# Shaping a Minibinder for a SUKH-3 Domain Protein

The binder covers a mixed surface of strands and loops on a SUKH-3 domain-containing protein from an unclassified Achromobacter. Histidines, tyrosines and an aspartate offer hydrogen-bonding partners, while methionine and proline provide nonpolar surface.

Target sequence: MSGVPDSIVALLREAGWQAPPDDGARDPAGERLLASLAGLSLGKTGAGRETAASDVAFYERPCEPDEDESLEGLPWRGRTGPLRAVADAHHNHMIVLLDAAGAAYVYTVPDGKLYRLGASLGEALERLLLGIGYGPAIDEDD

Starting binder, 70 residues: RYRVLEPIQLPENVFAEVRPADDPAARPVIVQIEREQWRRLDALARRYPEVFVDFDPARPRVSLDNAIVR

All structures and changes in binding described here are computed, not measured. Substitutions are always in the binder, and each design is compared with the baseline, the best design up to that point.

## 1. I8L/P11G/N13S

Predicted binding is weaker with I8L/P11G/N13S. In the starting binder, I8 rests against target H93, P11 lies against target Y115 and Y134, and N13 hydrogen-bonds to target D111. The variant has no reliably modelled position on the target, and no single substitution can be blamed.

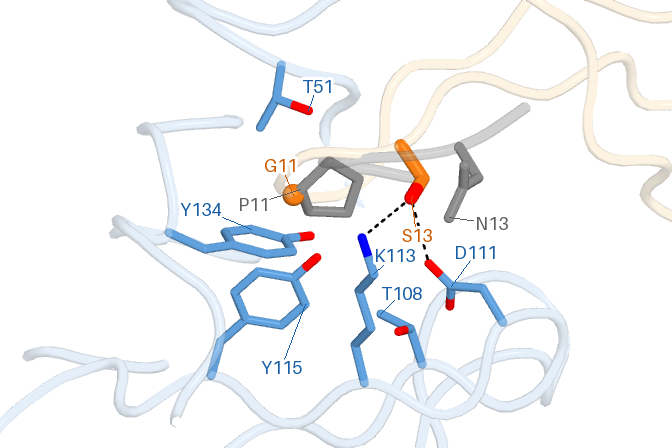
P11G and N13S near target T51, D111, Y115 and Y134, with old side chains gray, new ones orange and target residues blue. Here and below, any dashes link polar atoms that lie close in one sampled model; the text follows the consensus of the predictions, so the two can differ.

## 2. N13L

N13L is predicted to be tolerated, with little change. Leucine gives up the hydrogen bond to target D111 but lies against both P110 and D111. Binder I8, Q9 and L10 gain contacts, while F15 and I30 lose some. Nonpolar contact appears to compensate for the missing bond, and the baseline keeps N13.

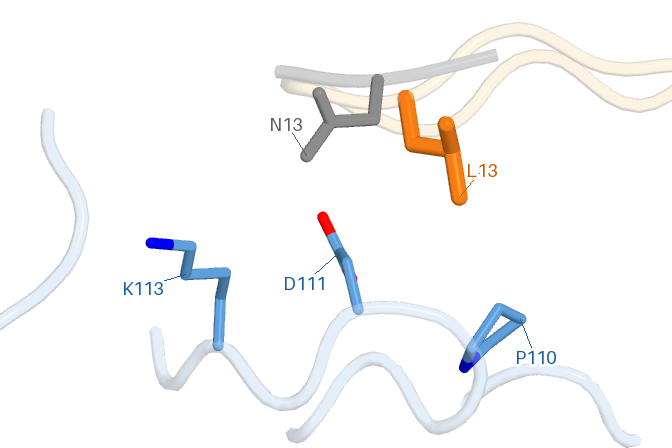
N13L beside target P110, D111 and K113.

## 3. I8M/F15D/I30G

The calculation strongly disfavors I8M/F15D/I30G and finds no dependable binding mode. Binder I8 originally meets target H93, while F15 and I30 both cover target P110. Aspartate could be repelled by target D111, and glycine removes a side chain altogether, but these effects cannot be separated.

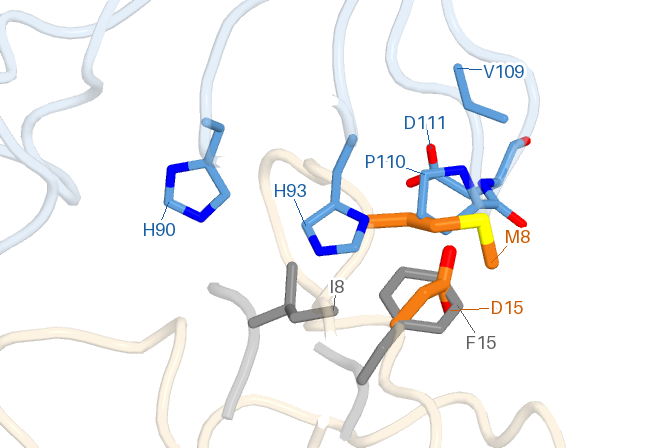
I8M and F15D laid onto the earlier design's pose, near target H93, P110 and D111.

## 4. P11G

P11G is favored by the calculation and becomes the baseline. Proline sits against target Y115 and Y134, whereas glycine only grazes these residues and T51. Nearby, binder Q9 gains hydrogen bonds to target T51 and the backbone of A52. A more flexible loop may let the adjoining strand settle, outweighing the loss of binder E12's salt bridge to target K113 and E6's packing against target H91.

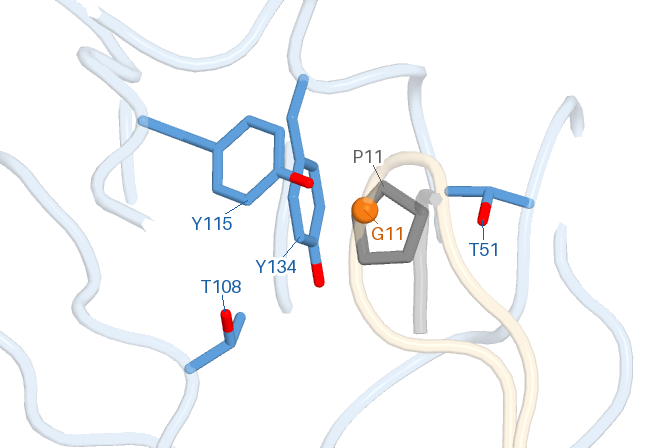
P11G among target T51, T108, Y115 and Y134.

## 5. L10M

With L10M, the binder is less likely to bind, by the model. L10, in the first strand, nestles among target H90, H93, M94, T108 and P110. Methionine keeps these contacts except T108, and binder E12 loses its hydrogen bond to the backbone of target A137. Branched leucine seems to fit this site better than a flexible, unbranched chain.

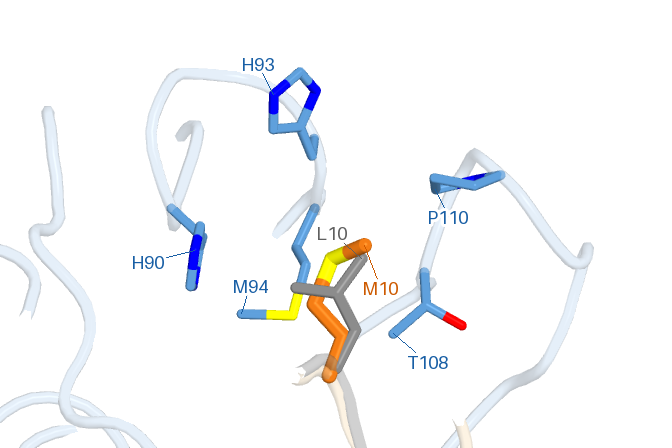
L10M among target H90, H93, M94, T108 and P110.

## 6. N13S

N13S is predicted to be severely damaging. The baseline's asparagine hydrogen-bonds to target D111, but the serine variant cannot be placed with confidence. Since leucine is tolerated in the starting binder, reach may matter more than polarity: serine is probably too short to replace either the bond or the packing.

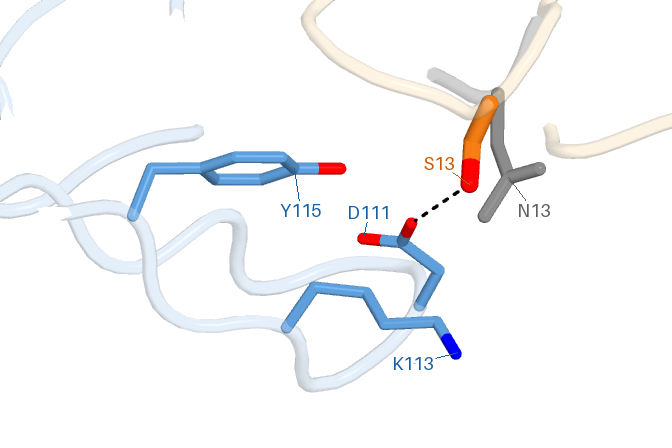
N13S near target D111, K113 and Y115.

## 7. V18I

V18I leaves predicted binding essentially unchanged. Neither side chain makes lasting contact with the target from this second-strand position, although binder I30 loses its contact with target H93. The extra methyl group brings no evident benefit, so V18 stays.

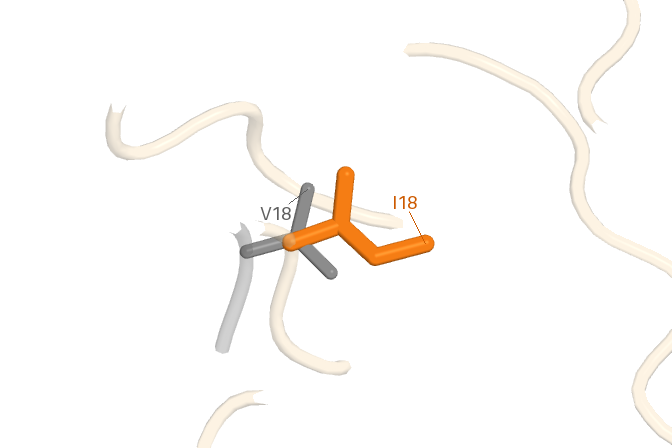
V18I, with no target residue close enough to be drawn.

## 8. I8W

Predicted binding is much weaker with I8W. Isoleucine fits against target H93, whereas tryptophan leaves the binder's placement uncertain. Its large, rigid indole ring may be too bulky for the space beside the target's histidines.

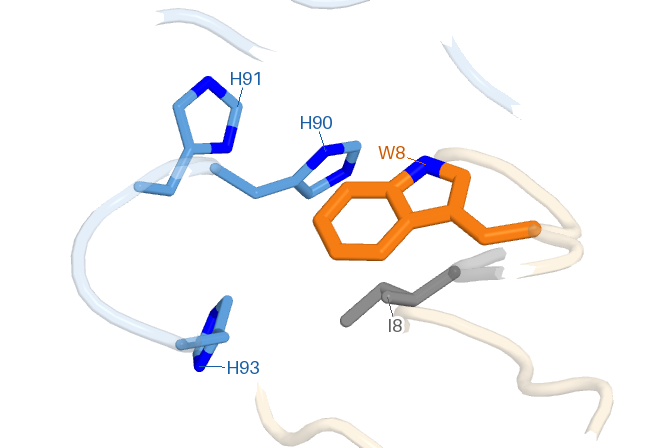
I8W near target H90, H91 and H93.

## 9. E12I

E12I is disfavored by the calculation. In the baseline, loop residue E12 lies along target Y115, hydrogen-bonds to it through the binder backbone, and bonds to the backbone of target A137. Isoleucine sustains none of this. New hydrogen bonds, from binder E6 to target H93 and from the G11 backbone to target T51, apparently fail to compensate.

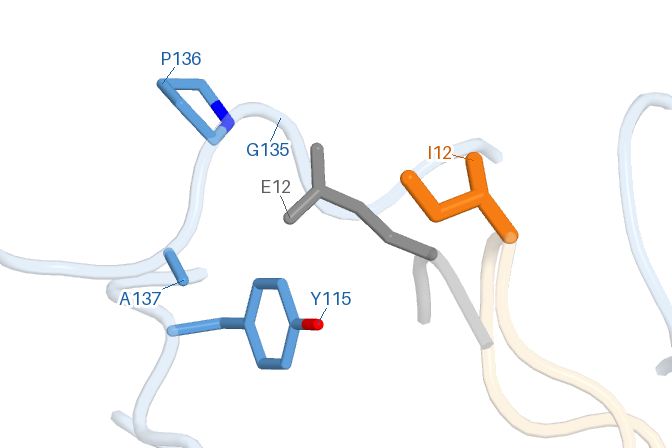
E12I near target Y115, G135, P136 and A137.

## 10. E17D

E17D makes the design far less likely to bind, by the model, and no trustworthy complex emerges. Binder E17 only brushes target H93, so the contacts do not explain so large an effect. Aspartate's poorer tendency to form strands may play a part.

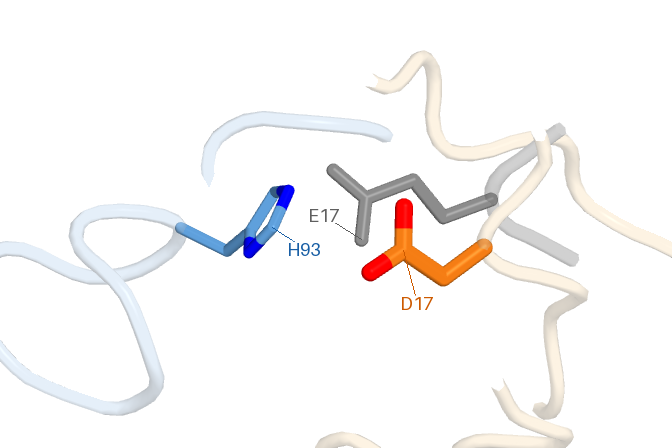
E17D beside target H93.

## 11. E6K

The calculation strongly disfavors E6K. Binder E6 hydrogen-bonds to target H91, and with lysine the binding mode becomes uncertain. Glutamate can accept a hydrogen bond from histidine, while positively charged lysine cannot, which plausibly accounts for the loss.

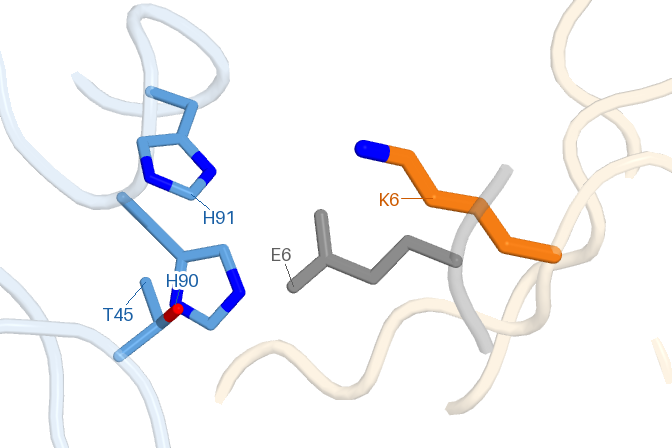
E6K near target T45, H90 and H91.

## 12. E12L

Predicted binding is weaker with E12L. Like isoleucine, leucine loses glutamate's hold on target Y115 and A137. The same alternative bonds form at binder E6 and G11, but binder Q9 also loses its bond to target T51. Both nonpolar replacements fall short, suggesting that this loop needs a polar side chain able to reach the target backbone.

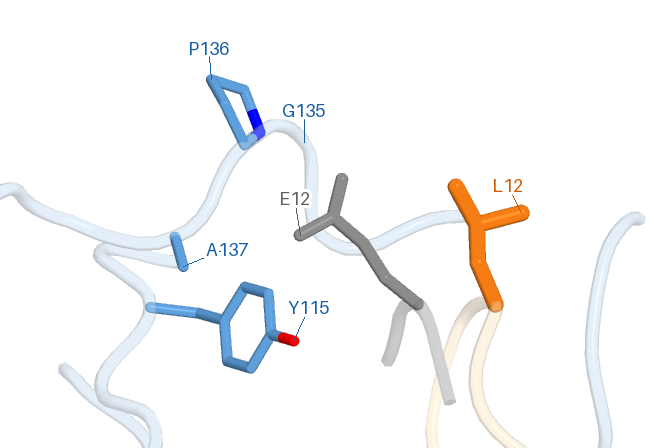
E12L near target Y115, G135, P136 and A137.

## 13. G11K

G11K is predicted to be highly damaging. Glycine passes lightly over target T51, Y115 and Y134, but the lysine variant has no dependable placement. Compact proline is accommodated here, though less well than glycine, so a long, charged side chain may crowd the site or disturb the turn.

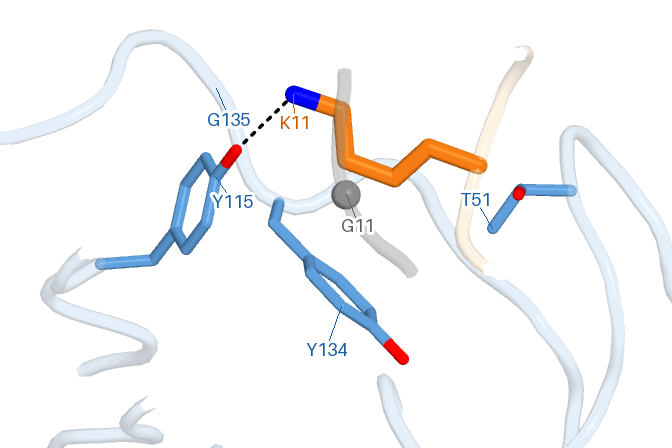
G11K near target T51, Y115, Y134 and G135.

## 14. Q9L/L10V/R46M

With Q9L/L10V/R46M, predicted binding is far weaker, and the complex cannot be modelled reliably. Leucine cannot make Q9's side-chain hydrogen bonds at target T51 and A52, and valine has less reach than L10 toward target M94 and T108. R46, in the binder's helix, only skims target A47. The first two substitutions look the likelier causes, but none is isolated.

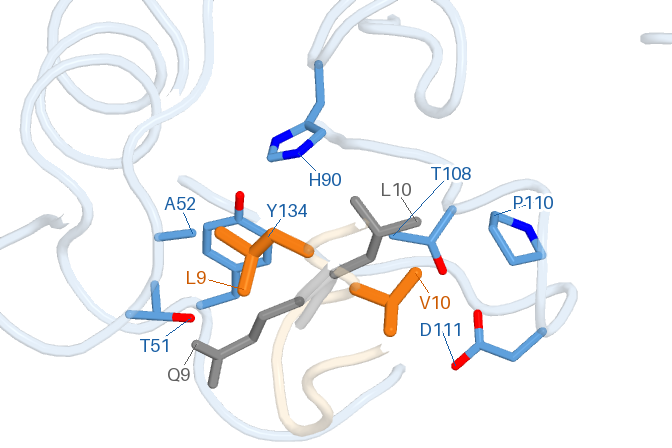
Q9L and L10V near target T51, A52, H90, T108 and P110.

## 15. F15M

By the model, F15M is much less likely to bind. The ring of binder F15 rests on target P110 and D111, whereas methionine yields no convincing binding mode. Aromatic rings stack well on proline, and a flexible chain may be unable to supply that flat face.

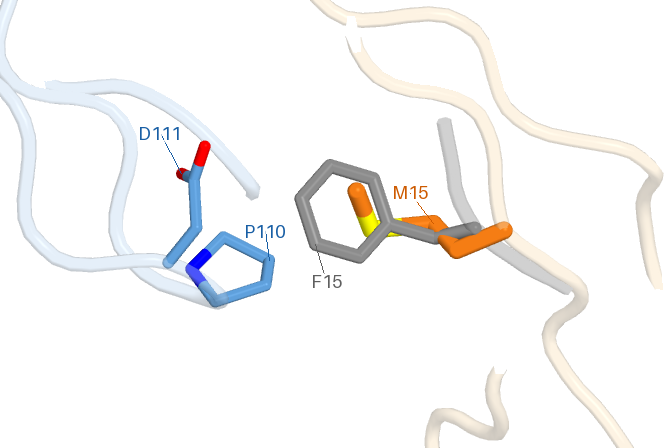
F15M beside target P110 and D111.

## 16. I8L/I30V/W38Y

I8L/I30V/W38Y is predicted to be strongly advantageous and becomes the baseline. Binder L8 keeps the contact with target H93, while V30 retains target P110 but gives up H93. In the helix, Y38 lightly touches target A52, where tryptophan makes no persistent contact, and binder E6 regains its packing against target H91. These modest shifts do not readily explain the large gain, and no substitution can be credited alone.

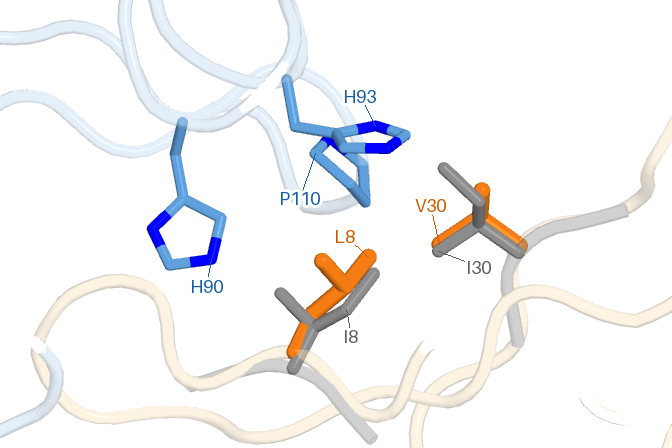
I8L and I30V near target H90, H93 and P110.

## What the target wants

Design 16 is the best overall. It carries I8L/P11G/I30V/W38Y, has a confidently modelled interface, and is predicted to bind far more strongly than the starting binder.

Final sequence: RYRVLEPLQLGENVFAEVRPADDPAARPVVVQIEREQYRRLDALARRYPEVFVDFDPARPRVSLDNAIVR

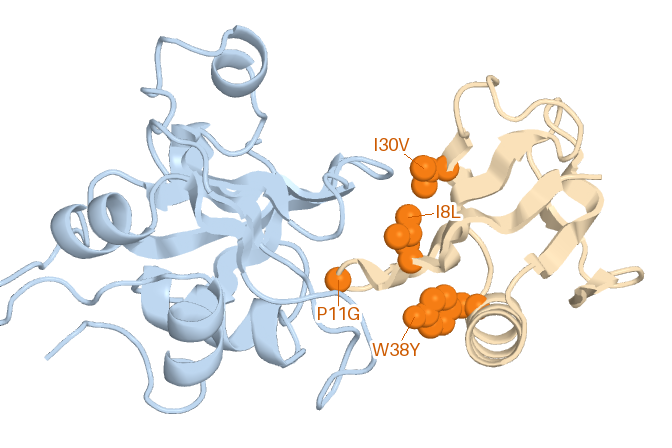
The final complex, with the target pale blue, the binder pale orange and side chains that differ from the start shown as orange spheres.

The predictions favor a nonpolar center with well-matched shapes. Binder L10 occupies the site around target M94 and T108, a medium-sized aliphatic residue at position 8 meets target H93, and aromatic F15 joins V30 over target P110.

Around this center, they favor polar side chains with sufficient reach: binder E6 for target H91, Q9 for T51 and A52, E12 for Y115 and A137, and N13 for D111, although leucine also serves at 13. Glycine is preferred at binder position 11.

The substitutions to avoid, by the model, are tryptophan at 8, lysine at 6 or 11, methionine at 10 or 15, isoleucine or leucine at 12, and shorter side chains at 13 or 17.